Student: How can a small helical binder grip a site where lysines and arginines surround an exposed loop and a few greasy side chains? We have a DUF4332 domain-containing protein from Cyanophyceae, possibly just one domain of it, and a 66-residue minibinder.

Target: MKFSTTSQTCSSLNFPIDQLPALSTEDCQKLKDHAITNTCTLLQKAGRNKAQKEELAIALGVRFQLLTKWIAFADLARIPAVGCQHCGVIVHSGIVSVEQLAQTPLDKLHKQIMRLQVQNFNRADLCPDIGEMSIWIKQAQQLMTKKIRAVI

Starting binder: QELSFEELFDKGLEIFIEAFENGDEEEYDEKLEERKKKISESQLRELDEYFEEYRDNFRRFRRSRQ

Tutor: It has to accommodate charge, backbone polar groups and nonpolar surface together, and it faces them with helices 1 and 3. All structures here are computed, and every verdict on binding comes from a prediction about the interface, not a measurement. Each design is compared with the incumbent, the best so far.

Student: What happens with F to H at position 16?

Tutor: That swap is predicted to impair binding severely. The binder's F16, in helix 1, rests on the target's G94, and with histidine no reliable bound arrangement emerges. Glycine leaves its backbone exposed, and a nonpolar ring probably covers it better than a smaller, polar one.

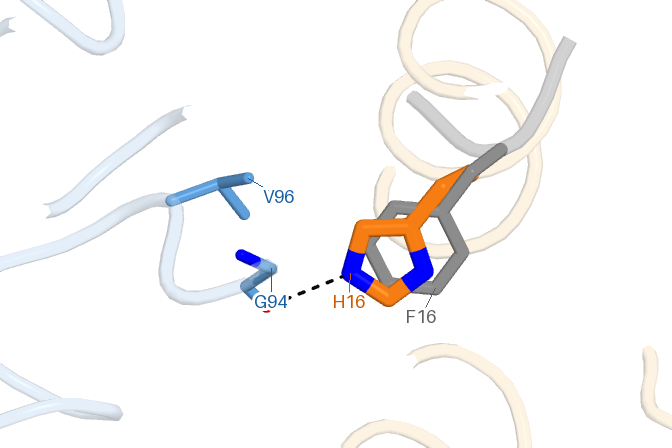
F to H at position 16 near the target's G94 and V96, with the old side chain gray, the new one orange and target residues blue. Dashes in these pictures mark polar contacts in a single prediction; some don't hold up in repeat predictions, and the text doesn't count them.

Student: How about F to E at position 5 with N to S at position 57?

Tutor: Expect the pair to hurt badly, leaving the docking uncertain. In helix 1, F5 lies against the target's N120. In helix 3, N57 hydrogen-bonds to the target's K108 and the backbone of S93 and G94. Glutamate replaces a ring with a charge, and serine may be too short for those bonds, but either could be responsible.

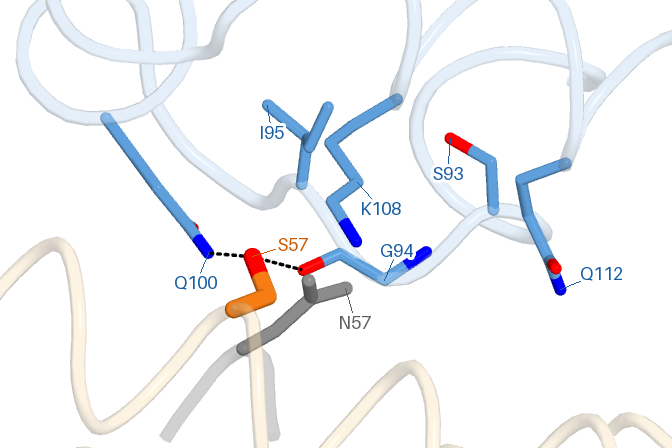
N to S at position 57, with the target's S93, G94, K108 and Q112.

Student: And L to W at position 13?

Tutor: It is predicted to be very harmful. L13 in helix 1 nestles against the target's V91 and H92, whereas the tryptophan design has no convincing placement. I infer that there is too little room for so large a ring.

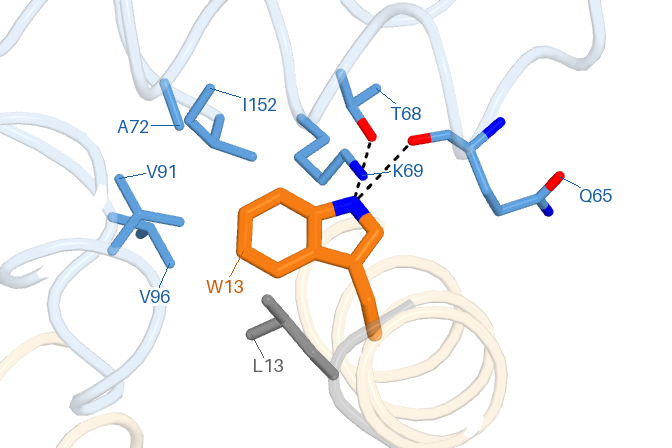
L to W at position 13, with the target's T68, K69 and V91.

Student: Suppose we combine I to Y at position 17 with N to S at position 57.

Tutor: A large loss of binding is predicted. I17 in helix 1 fits against the target's T68, K69 and V96, where tyrosine may be too bulky or polar. The complex becomes uncertain, but serine again replaces the loop-binding N57, so we cannot single out the tyrosine.

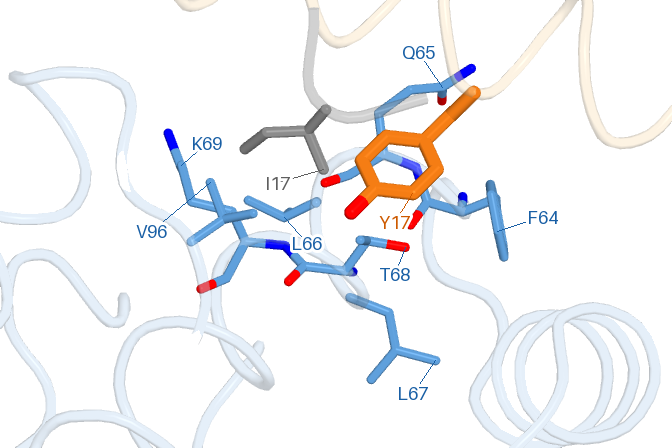
I to Y at position 17, laid onto the earlier design's pose, with the target's T68, K69 and V96.

Student: What about E to K at position 18 plus R to Y at position 60?

Tutor: Together they are expected to hurt greatly, and no dependable complex results. E18 in helix 1 touches the target's F64 and hydrogen-bonds to Q65, so lysine would bring positive charge to an already basic region. R60 in helix 3 lies along the target's P105 and K108, despite sharing the lysine's charge. This design cannot separate the two effects.

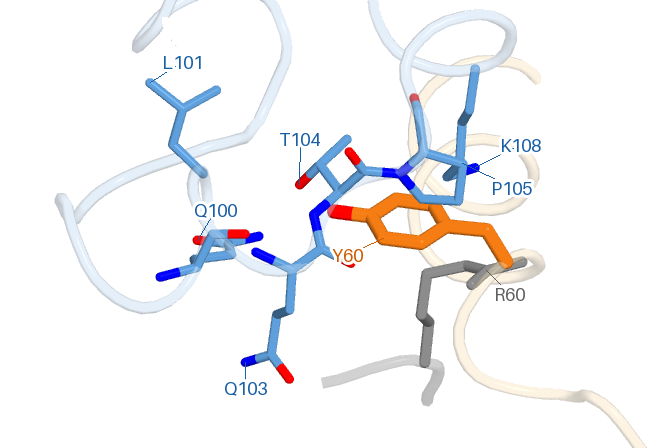
R to Y at position 60, laid onto the earlier design's pose, with the target's P105 and K108.

Student: How does E to D at position 53 fare with D to E at position 56?

Tutor: This combination is predicted to improve binding and becomes the incumbent. Both helix 3 acids previously paired with the target's K108. Now E56 keeps that salt bridge, while D53 pairs with the target's R115 and touches Q112. The binder's N57 loses its bond to K108. Giving each acid its own partner plausibly helps, though the credit belongs to the swaps jointly.

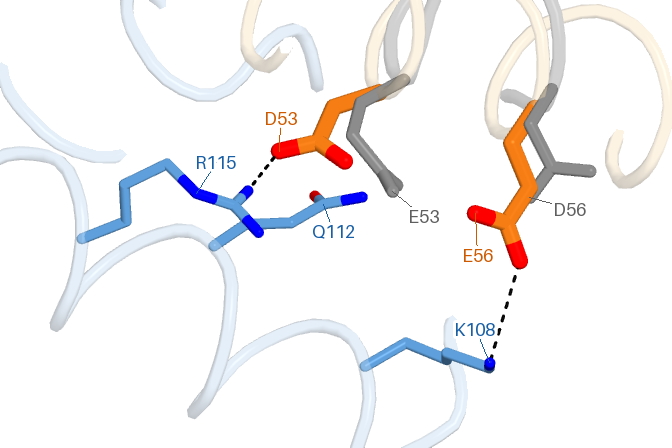
E to D at position 53 and D to E at position 56, with the target's K108, Q112 and R115.

Student: Take E to T at position 6 and I to N at position 17.

Tutor: Those are predicted to impair binding sharply, with no clear docking. In the incumbent, helix 1's E6 touches the target's F121, and I17 covers T68, K69 and V96. Asparagine may be too polar for that patch, but the threonine could also contribute.

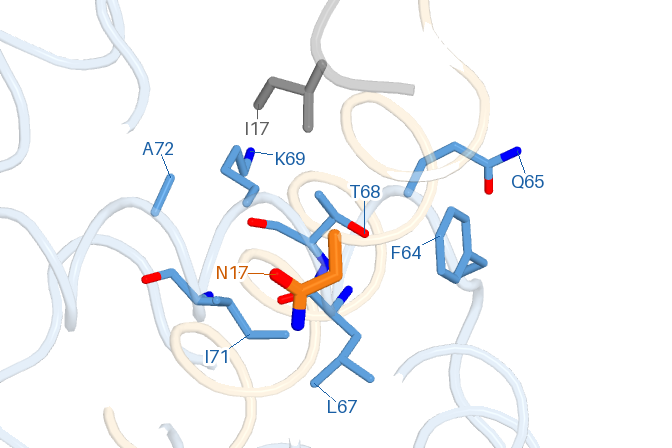
I to N at position 17, laid onto the earlier design's pose, with the target's F64, T68 and K69.

Student: What does E to D at position 14 do?

Tutor: It is expected to help, and we carry it forward. In the incumbent, this helix 1 glutamate pairs with the target's R63 and touches Q65. Aspartate does the same and adds a salt bridge to K69, although the binder's F16 loses contact with V96. The shorter side chain apparently holds its charge well between the basic groups.

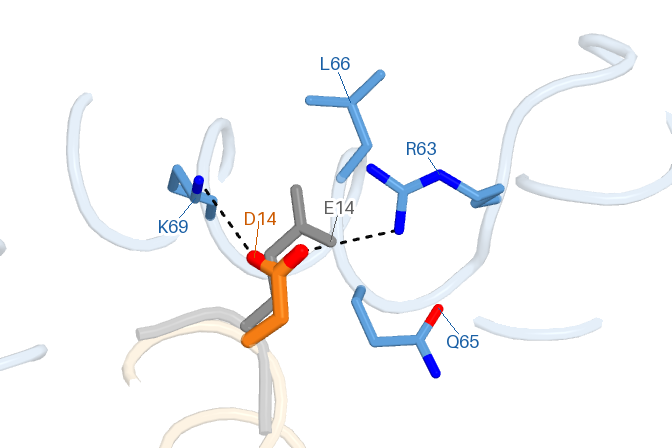
E to D at position 14, with the target's R63, Q65 and K69.

Student: And F to Y at position 9 together with L to F at position 13?

Tutor: The prediction is that they are very harmful, leaving no trustworthy bound structure. These helix 1 neighbours both press on the target's H92, with F9 also meeting L116 and L13 meeting V91. Crowding would fit the earlier tryptophan result at 13, but burying tyrosine's hydroxyl could be costly too.

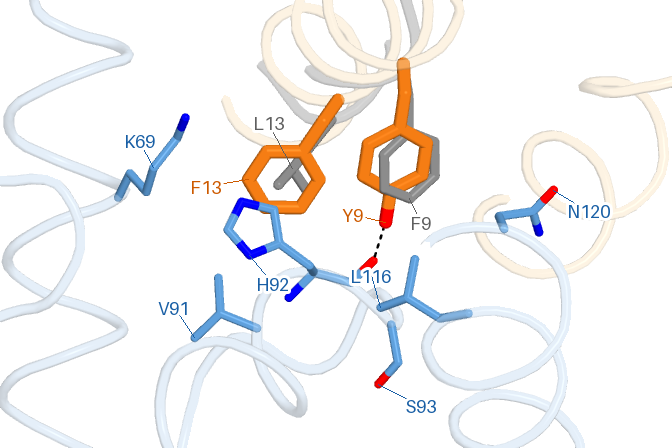
F to Y at position 9 and L to F at position 13, with the target's V91, H92 and L116.

Student: What about K to L at position 11?

Tutor: It is predicted to impair binding heavily. K11 in helix 1 has no lasting contact with the target, yet the leucine design cannot be placed with confidence. The contacts don't explain this result.

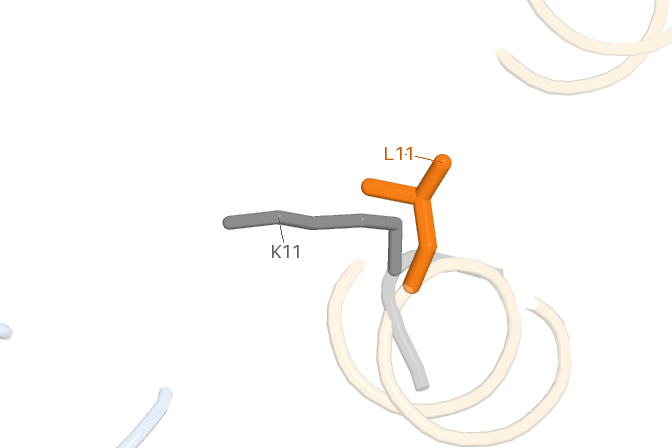
K to L at position 11, with no target residue close enough to be drawn.

Student: How about E to D at position 49?

Tutor: That is predicted to be harmless, with no real gain, so the incumbent stays. Either acid at this helix 3 position leans on the target's R115 and forms a salt bridge with it. Length seems to matter little, perhaps because arginine is flexible.

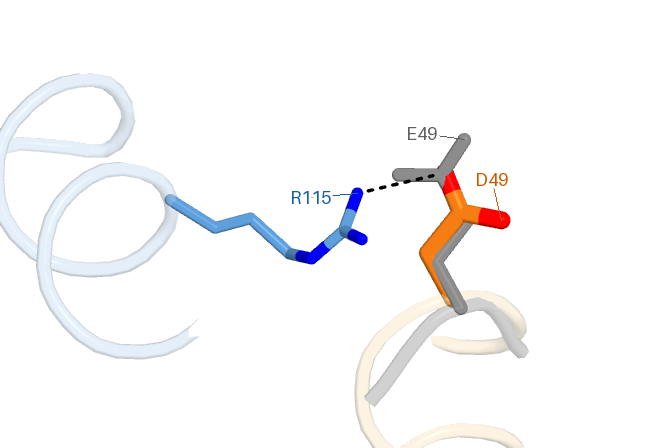
E to D at position 49, with the target's R115.

Student: What if R to Y at position 60 is made alone?

Tutor: It is expected to hurt. Tyrosine keeps the contact with the target's P105, hydrogen-bonds to the backbone of Q103 and removes the positive charge beside K108, to which the binder's N57 bonds again. However, the binder's D14 loses its salt bridge to R63, and F61 loses contact with E99. A shift across the interface may outweigh the local gains.

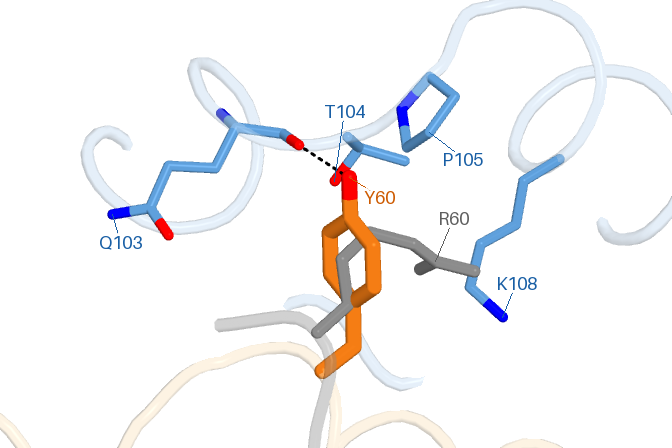
R to Y at position 60, with the target's Q103, P105 and K108.

Student: And N to H at position 57?

Tutor: This one is predicted to be severely harmful. The incumbent's N57 hydrogen-bonds to the target's Q112 and the backbone of S93 and G94, while histidine yields no credible docking. A compact amide probably meets the loop's geometry in a way the ring cannot. That fits the serine designs too, though both carried another swap.

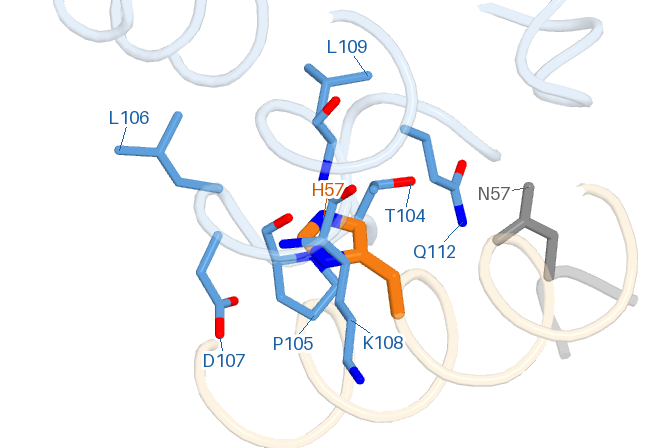
N to H at position 57, laid onto the earlier design's pose, with the target's P105, K108 and Q112.

Student: What comes of Y to F at position 54?

Tutor: Binding is predicted to improve, making this the incumbent. The helix 3 ring stays on the target's S93 and G94 but gives up its contact and backbone hydrogen bond with H92. Elsewhere, the binder's R60 gains contact with Q103, while S64 loses its hydrogen bond there. Perhaps the hydroxyl's bond never repaid the cost of shedding water.

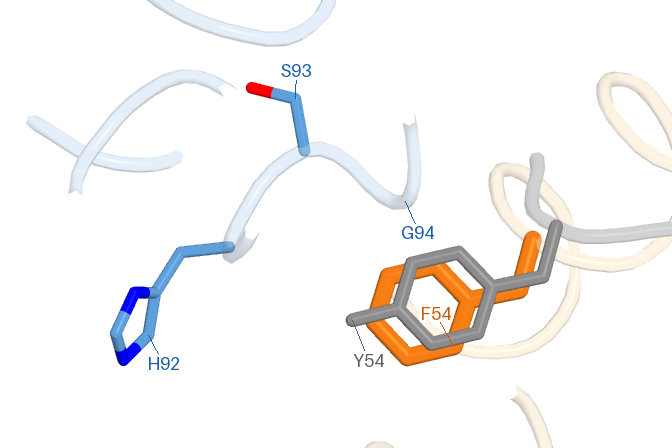
Y to F at position 54, with the target's H92, S93 and G94.

Student: Consider E to H at position 18 with S to Y at position 64.

Tutor: The pair is predicted to impair binding. H18 still touches the target's F64 but loses glutamate's hydrogen bond and packing with Q65. In helix 3, Y64 extends serine's contact with Q103 to the target's E99 and M144. Among other shifts, the binder's N57 loses its bond to the S93 backbone. The added surface may not compensate for the lost polar contacts, though neither swap is isolated.

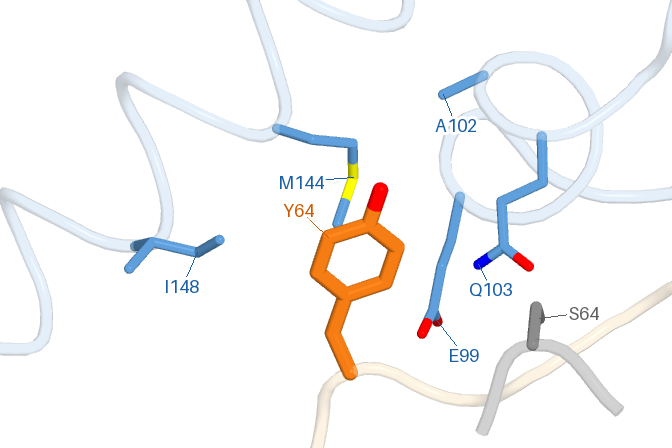
S to Y at position 64, with the old binder laid onto the new pose beside the target's E99, Q103 and M144.

Student: What about F to L at position 54?

Tutor: Leucine is expected to hurt. Where phenylalanine lies on the target's S93 and G94, leucine only grazes the loop. The binder's Y50 also leaves R115 and bonds to the H92 backbone. Since both aromatic residues do better, a broad, flat ring seems to matter beyond mere greasiness.

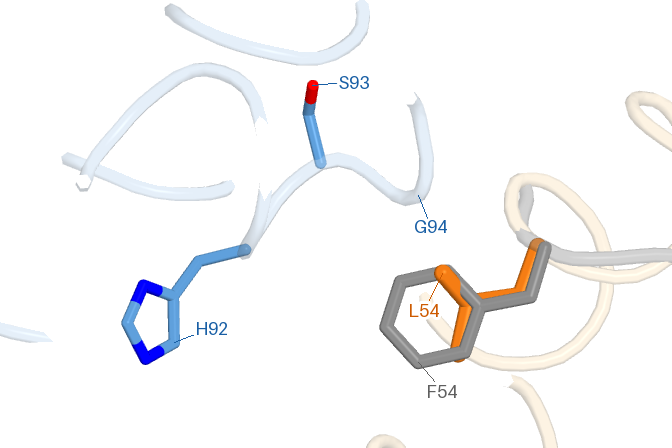
F to L at position 54, with the target's H92, S93 and G94.

Student: And E to P at position 49 with F to W at position 61?

Tutor: These helix 3 swaps are predicted to be helpful, and both are kept. P49 still touches the target's R115 without the salt bridge, which D53 continues to supply. W61 meets the target's E99, Q100 and Q103, as phenylalanine did. The binder's E18 loses contact with F64, and S64 with Q103. The larger ring may cover its patch better, but the contacts don't settle which swap helps, or why.

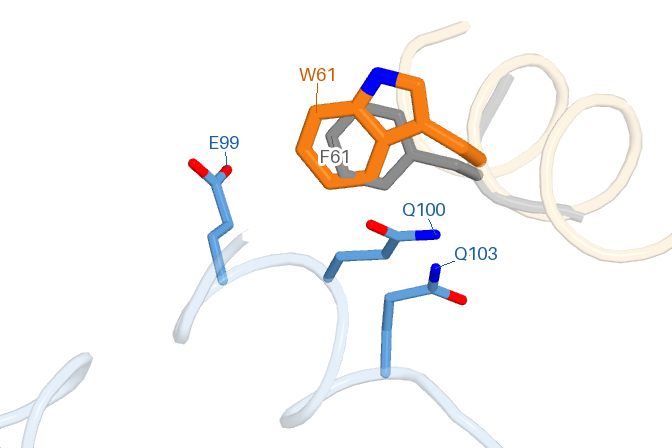
F to W at position 61, with the target's E99, Q100 and Q103.

Student: Which design comes out best overall?

Tutor: That one, carrying D14, P49, D53, F54, E56 and W61. It is predicted to bind far better than the start, with a confidently modelled interface.

Final binder: QELSFEELFDKGLDIFIEAFENGDEEEYDEKLEERKKKISESQLRELDPYFEDFRENFRRWRRSRQ

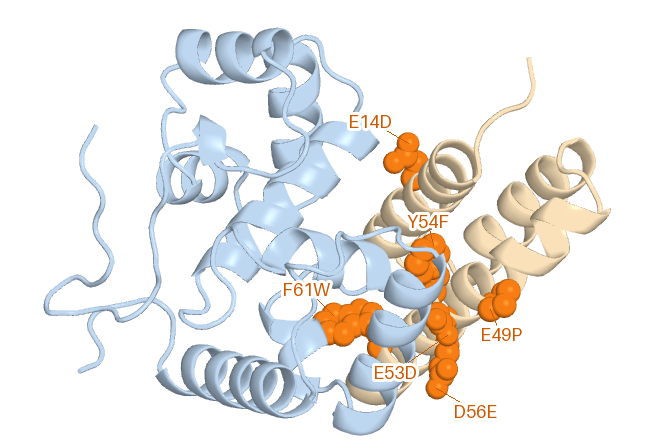
The final complex, with the target pale blue, the binder pale orange and side chains that differ from the start as orange spheres.

Student: So what does this target want from a binder?

Tutor: The predictions favor nonpolar cover around the target's H92 to G94 stretch: phenylalanines at binder positions 16 and 54, and leucine at 13. Asparagine at 57 supplies hydrogen bonds to the loop backbone. F9, I17 and W61 extend the packing, although their swaps came only in pairs.

Around that centre, the predictions favor well-placed acids: D14 for the target's R63 and K69, D53 for R115 and E56 for K108, with E18 bonding to Q65. An acid at 49 appears dispensable in the final combination.

They disfavor extra bulk at 13, histidine at 16 or 57, and leucine at 54. They also caution against tyrosine at 60, despite its relief of a like-charge pairing, and leucine at 11, even though that position makes no steady contact.